# Substitutions in a nanobody against a Rikenella DUF4296 protein

The target is a DUF4296 domain-containing protein from Rikenella.

Target sequence: MTISFRKWFMLACAGIVSLSFTGCDDKNKEQNYLYTIGIEDYQYSSVGSGIDLFGPLTYLESLKIPSNLSVTSTNREDADAQAVARFDTEMAKIDADRLNTYSHYYFRYVLTSVERQQTIAQKEFGTK

Starting nanobody, numbered sequentially rather than by an antibody scheme: EVQLVESGGGLVQAGGSLRLSCVASGITISNAFLAWYRQPPGNERDWVATIFGNLKLYADSVKGRFTVSRDNAKNTLYLQMNSLEPEDTATYYCWDHRTDIWGQGTLVTVSS

Folding the sequences together gives this model.
Amino acid sequence: MTISFRKWFMLACAGIVSLSFTGCDDKNKEQNYLYTIGIEDYQYSSVGSGIDLFGPLTYLESLKIPSNLSVTSTNREDADAQAVARFDTEMAKIDADRLNTYSHYYFRYVLTSVERQQTIAQKEFGTK
Amino acid sequence: EVQLVESGGGLVQAGGSLRLSCVASGITISNAFLAWYRQPPGNERDWVATIFGNLKLYADSVKGRFTVSRDNAKNTLYLQMNSLEPEDTATYYCWDHRTDIWGQGTLVTVSS
Repeated sequence: MTISFRKWFMLACAGIVSLSFTGCDDKNKEQNYLYTIGIEDYQYSSVGSGIDLFGPLTYLESLKIPSNLSVTSTNREDADAQAVARFDTEMAKIDADRLNTYSHYYFRYVLTSVERQQTIAQKEFGTK
Repeated sequence: EVQLVESGGGLVQAGGSLRLSCVASGITISNAFLAWYRQPPGNERDWVATIFGNLKLYADSVKGRFTVSRDNAKNTLYLQMNSLEPEDTATYYCWDHRTDIWGQGTLVTVSS
């Protein structure tokens, strides 16, 4: 168990419900599970004479992919499965044909569990 | 109405540090595509840093010295500027890509 997990647990309990520690034996109790969606290893090269400072980011912004997800569920495995399903739906918005104007691009979308501070899904776009 | 208001500029000695703030209203910055630009006296406005979700990008001239960040609860974008050089003297602006709105700017003067 990492120090980030203990820090997150304290923040979730201290900020919202002070009694959540005392009721932890009810496995059917619904909880909010938090995730982030972010971009890692971003690279691109333009073709032609122009400099496109932001490259694919303008297109990616237009897709309105959320940076945060909250999933309500009674258990973490179900919450992770729902988060992955939503992540896959969001990734399906990305049309590679819209990126063909770049001679080289690479980026990786990453779904991260906030509680565990670890990647639970990812999808690569382009080539390194 | 969308508004961006920069603050935190001032006079600082070379090697010093400043933190700039950009308070946003009328937009939610958590998913926003935001940037810092600067305009040195008598020159064009130059890109400094961008934040988009977790992605942070920097101009080569500021890499390792400047850090962009945000506080979603305060709806505020930050630029931490360390190891300042006289060449960093400029008016600094925050900018929202979606709305093309600029702040009024905050002046940073780095003296040798």

Nothing here comes from experiment: all structures and binding effects are computational predictions.

## Round 1: L55Y

Does L55Y help or hurt? It is predicted to hurt. In the parent, meaning the best design so far, L55 of the CDR2 loop rests against target I39, Y42 and L57. With tyrosine, the complex cannot be modelled reliably, perhaps because the ring is too big for this hydrophobic patch. Leucine stays.

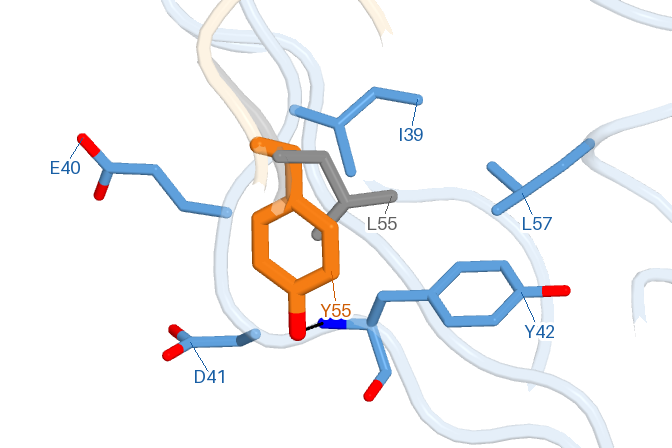
L55Y, with the old side chain gray, the new one orange, and target I39, E40, D41, Y42 and L57 blue. Throughout, dashed lines are the polar contacts of just the one model drawn; some don't hold up in repeat predictions, and the text doesn't count them.

## Round 2: F33S

Is F33S deleterious to binding? Yes, the prediction is strongly deleterious. F33, in CDR1, covers target F54, L57 and E61. Small, polar serine probably leaves that surface bare, and the variant has no dependable binding position. It is dropped.

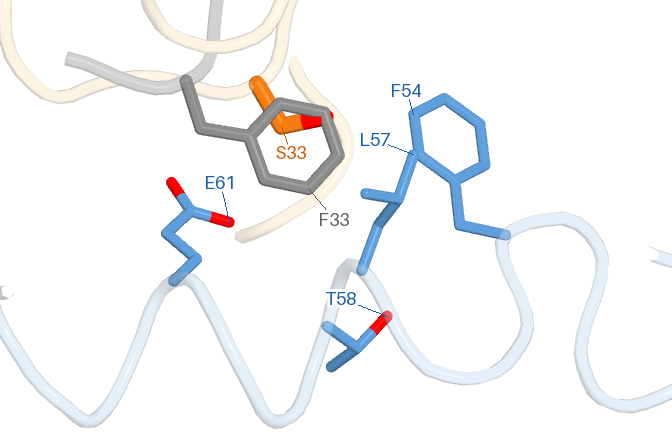
F33S beside target F54, L57, T58 and E61.

## Round 3: F33L

Which binds more strongly, F33L or the parent? The variant is predicted to be stronger. Leucine keeps the contacts with target F54, L57 and E61, adds T58, and hydrogen-bonds to E61 through its backbone. Binder W47 and H97 each lose some packing, but the smaller hydrophobic side chain may seat CDR1 better. F33L becomes the parent.

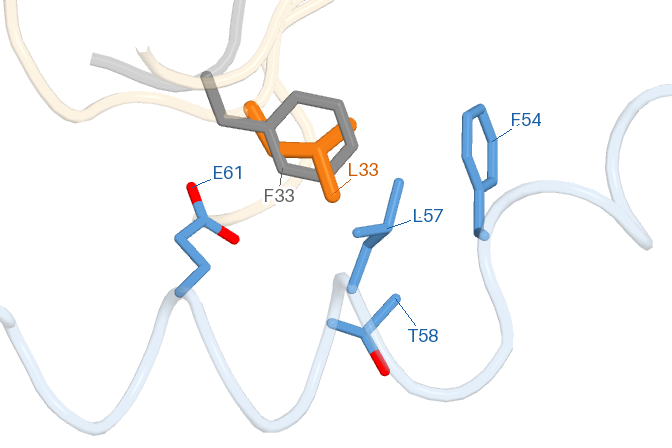
F33L among target F54, L57, T58 and E61.

## Round 4: L57Y

How does the L57Y variant bind compared with the parent? Far more weakly, in the model. The binder's L57, in CDR2, touches target Y42, and so does tyrosine. Binder N31 loses a hydrogen bond to target S67, though that hardly explains so large a drop. Leucine is retained.

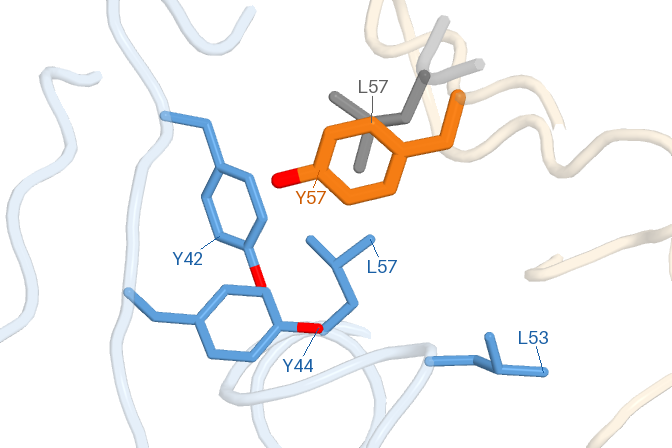
Binder L57Y near target Y42, Y44, L53 and L57.

## Round 5: T50P

Does T50P help or hurt? Neither: predicted binding is about the same. Threonine and proline both meet target F54 from CDR2. Nearby changes may cancel out, as binder L33 and W95 lose target F54, binder W47 regains it, and binder R98 forms a salt bridge with target E61. T50 stays.

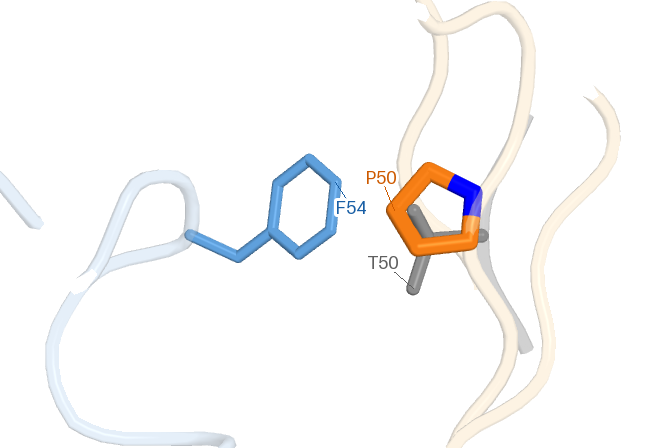
T50P next to target F54.

## Round 6: S30Q and L55V

Are S30Q and L55V together deleterious? No, they are computed to be advantageous. In CDR1, S30 only grazes target S67, whereas the longer glutamine lies against it and hydrogen-bonds to both S67 and N68. Valine keeps leucine's partners, target I39, Y42 and L57, with less bulk.

Binder W47 also picks up target F54 and binder L57 meets target L57, while binder N54 loses target G38. Both substitutions carry forward, and neither can be credited alone.

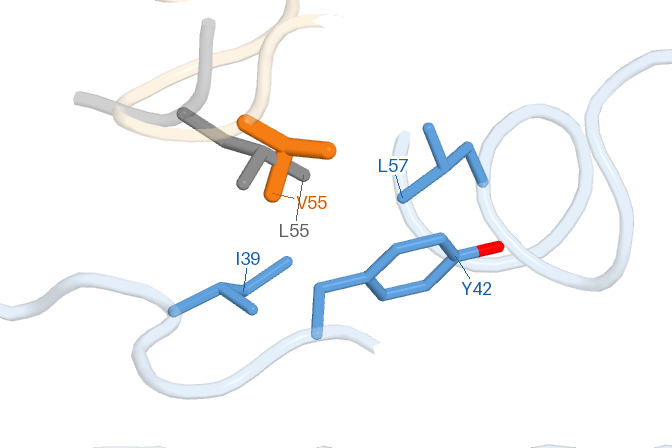
L55V against target I39, Y42 and L57.

## Round 7: F52L

Which is the stronger binder, F52L or the parent? The parent, by prediction. F52, in CDR2, spans target I39, L57, L60 and E61. Leucine reaches only L57 and E61, suggesting that this hydrophobic stretch needs the breadth of the ring. F52 remains.

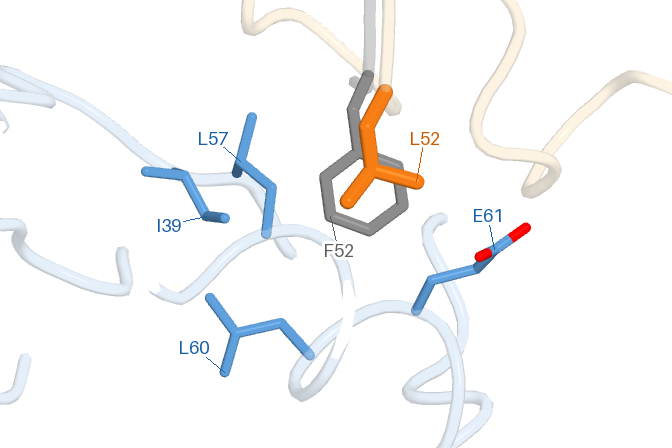
F52L facing target I39, L57, L60 and E61.

## Round 8: R98K

How does R98K compare with the parent? It is expected to bind about as well. R98, in CDR3, only brushes target E61. Lysine sits near the similarly positive target K64, while binder L57 gains target Y44. These effects may be minor or may offset each other, and arginine is kept.

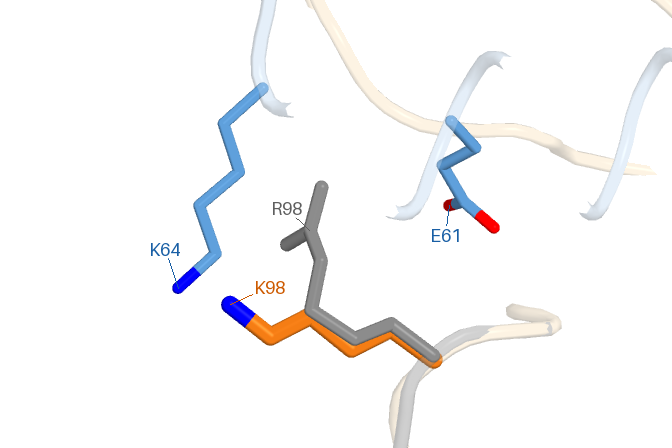
R98K near target E61 and K64.

## Round 9: N31A and V55I

Do N31A and V55I help or hurt? Together they hurt predicted binding. Alanine removes the hydrogen bond from N31, in CDR1, to target S67, and scarcely reaches target E61. Isoleucine holds target I39 and Y42 but loses target L57. Either loss could matter, and neither substitution is kept.

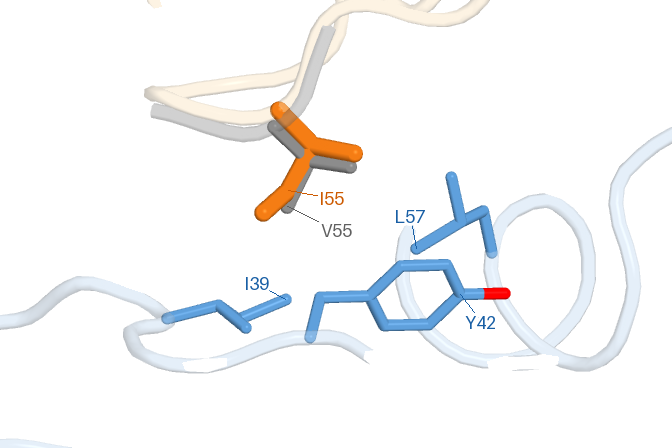
V55I beside target I39, Y42 and L57.

## Round 10: W95M

Is W95M deleterious? Yes, according to the model. W95, in CDR3, leans on target F54, whereas the slimmer methionine finds no lasting contact. Binder H97 gains target F54 but gives up its hydrogen bond to target E61. The broad ring may help organize this loop, and it stays.

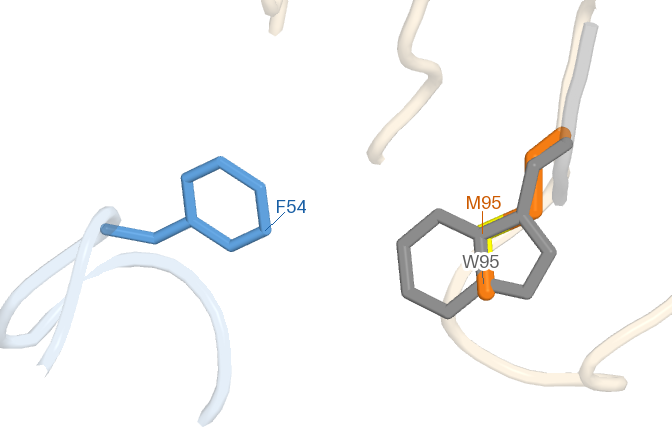
W95M alongside target F54.

## Round 11: L33W

Which binds more strongly, L33W or the parent? The parent, by a wide predicted margin. L33 fits among target F54, L57, T58 and E61, with its backbone bonded to E61. Tryptophan yields no trustworthy complex, plausibly because it overfills the space, and is set aside.

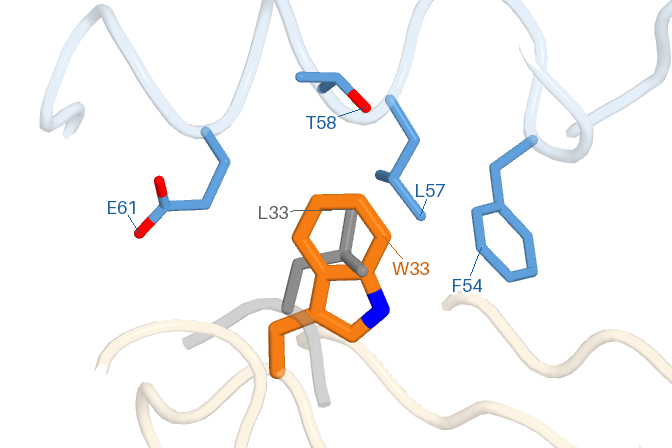
L33W with target F54, L57, T58 and E61.

## Round 12: Q30N and L57A

How does a variant with Q30N and L57A bind? More weakly than the parent, the calculation says. The shorter asparagine keeps a hydrogen bond to target S67 but loses the packing there and the bond to N68. Alanine gives up leucine's contacts with target Y42, F54 and L57. The two costs cannot be separated, and the parent stands.

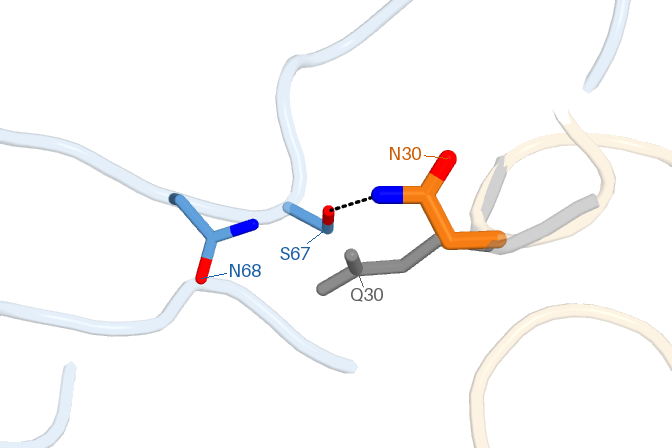
Q30N beside target S67 and N68.

## Round 13: V55I

Does V55I alone help or hurt? It hurts in the prediction. Both side chains touch target I39, Y42 and L57, so the contacts do not explain the result, though a snug fit around valine might. V55I may therefore account for at least part of the loss in round 9. Valine stays.

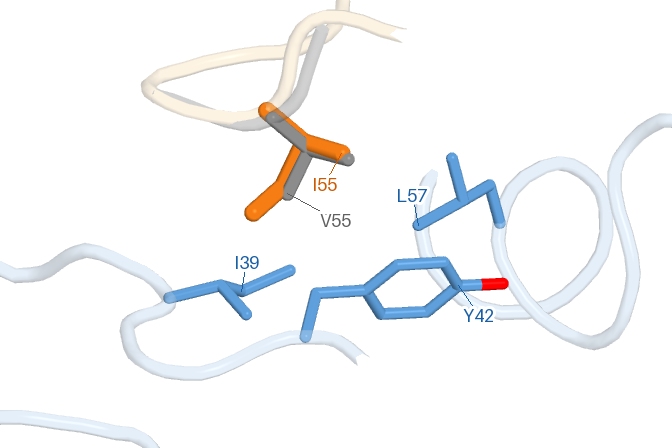
V55I amid target I39, Y42 and L57.

## Round 14: L33R

Is L33R deleterious? Yes, predicted binding falls sharply, with no reliable arrangement of the two proteins. Although L33 touches the acidic target E61, it also lies on target F54 and L57, where a long, charged side chain is probably costly to bury. Leucine remains.

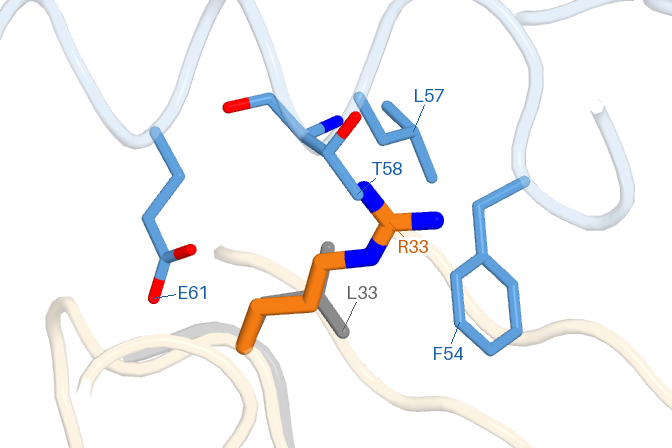
L33R laid onto the earlier design's pose, with target F54, L57, T58 and E61.

## Round 15: V55W

Which holds the target more tightly, V55W or the parent? The parent is modelled as far stronger and is kept. Valine tucks against target I39, Y42 and L57, while tryptophan leaves the binder's placement uncertain. Along with the tyrosine and isoleucine results, this suggests there is little spare room.

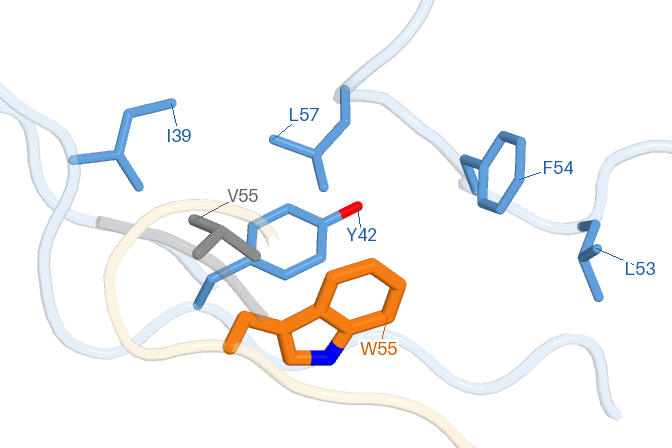
V55W near target I39, Y42, L53, F54 and L57.

## Round 16: G53I

How does G53I bind relative to the parent? It is predicted to bind more tightly. G53, in CDR2, has no side chain and no consistent contact, whereas isoleucine reaches target S67. Binder N54 also gains packing against target I39, and binder L57 against target Y44. Filling unused space may settle the whole loop. G53I joins the parent.

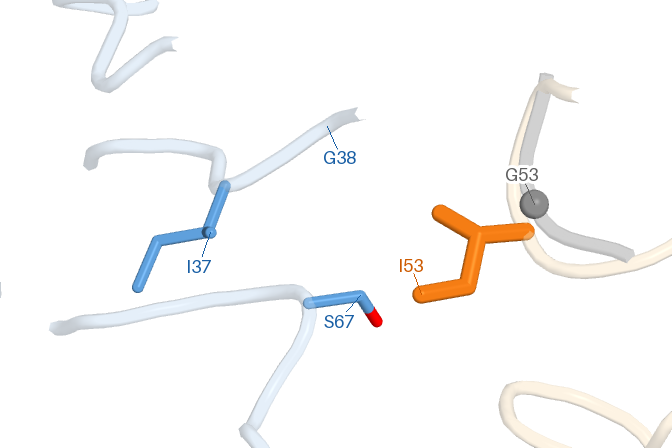
G53I beside target I37, G38 and S67.

## Round 17: L33M and F52V

Do L33M and F52V help or hurt? The pair is predicted to hurt badly. Methionine loses target L57 and the backbone hydrogen bond to E61. Valine gains target F54 but loses I39 and L60, which binder I53 picks up at the expense of target S67. That apparent compensation falls short. The damage cannot be assigned to one substitution, and both are dropped.

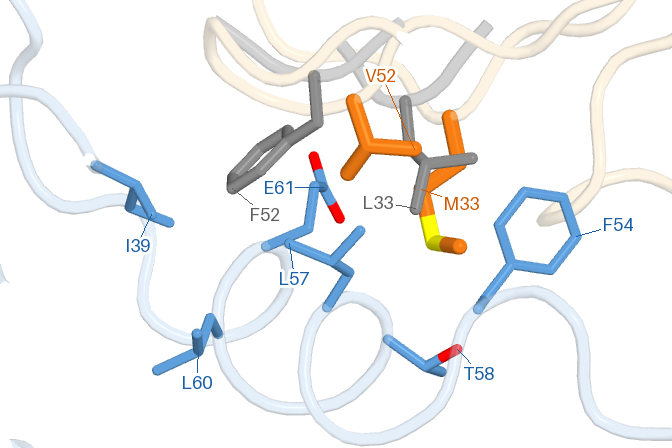
L33M and F52V with target I39, F54, L57, T58, L60 and E61.

## Round 18: T50S

Is T50S deleterious? No, it is computed to be roughly neutral. Serine touches target F54 as threonine does, so the extra methyl group seems to matter little. The parent keeps T50.

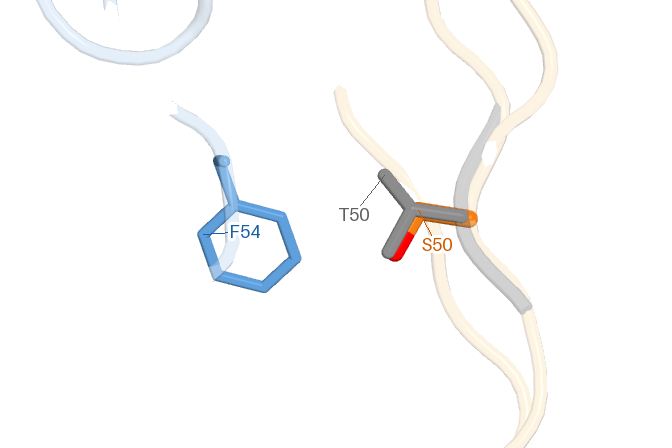
T50S against target F54.

## The design with S30Q, F33L, G53I and L55V

The best design overall comes from round 16. It has a confidently modelled interface and is predicted to bind far better than the starting nanobody.

Final sequence: EVQLVESGGGLVQAGGSLRLSCVASGITIQNALLAWYRQPPGNERDWVATIFINVKLYADSVKGRFTVSRDNAKNTLYLQMNSLEPEDTATYYCWDHRTDIWGQGTLVTVSS

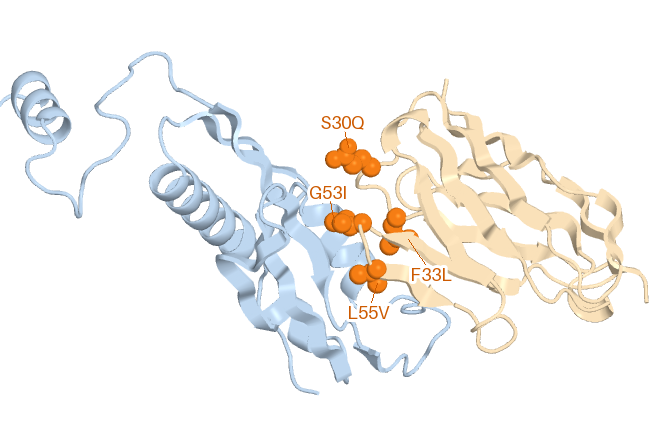
The final complex, with the target pale blue, the binder pale orange, and side chains that differ from the start as orange spheres.

## What this target wants from a binder

The predictions favor well-sized hydrophobic side chains over target I39, Y42, F54, L57 and L60. On the binder, that means leucine at 33, where phenylalanine does less well, the broad ring of phenylalanine at 52, and compact valine at 55. Leucine at 57 extends the coverage to target Y44, W47 and W95 both meet target F54, and isoleucine at 53 adds contact that glycine lacks.

The favored design also holds polar groups with hydrogen bonds: binder Q30 and N31 to target S67, binder N54 to the backbone of target I39, and binder H97 and the L33 backbone to target E61. Support for Q30 and N31 is less direct, since those positions change only in paired substitutions. Binder position 50 tolerates serine or proline, and 98 tolerates lysine, without clear gain.

The predictions argue most strongly against serine, tryptophan or arginine at 33, tryptophan at 55, tyrosine at 57, and L33M combined with F52V. They also disfavor isoleucine or tyrosine at 55, and trading the aromatic rings at 52 and 95 for smaller side chains.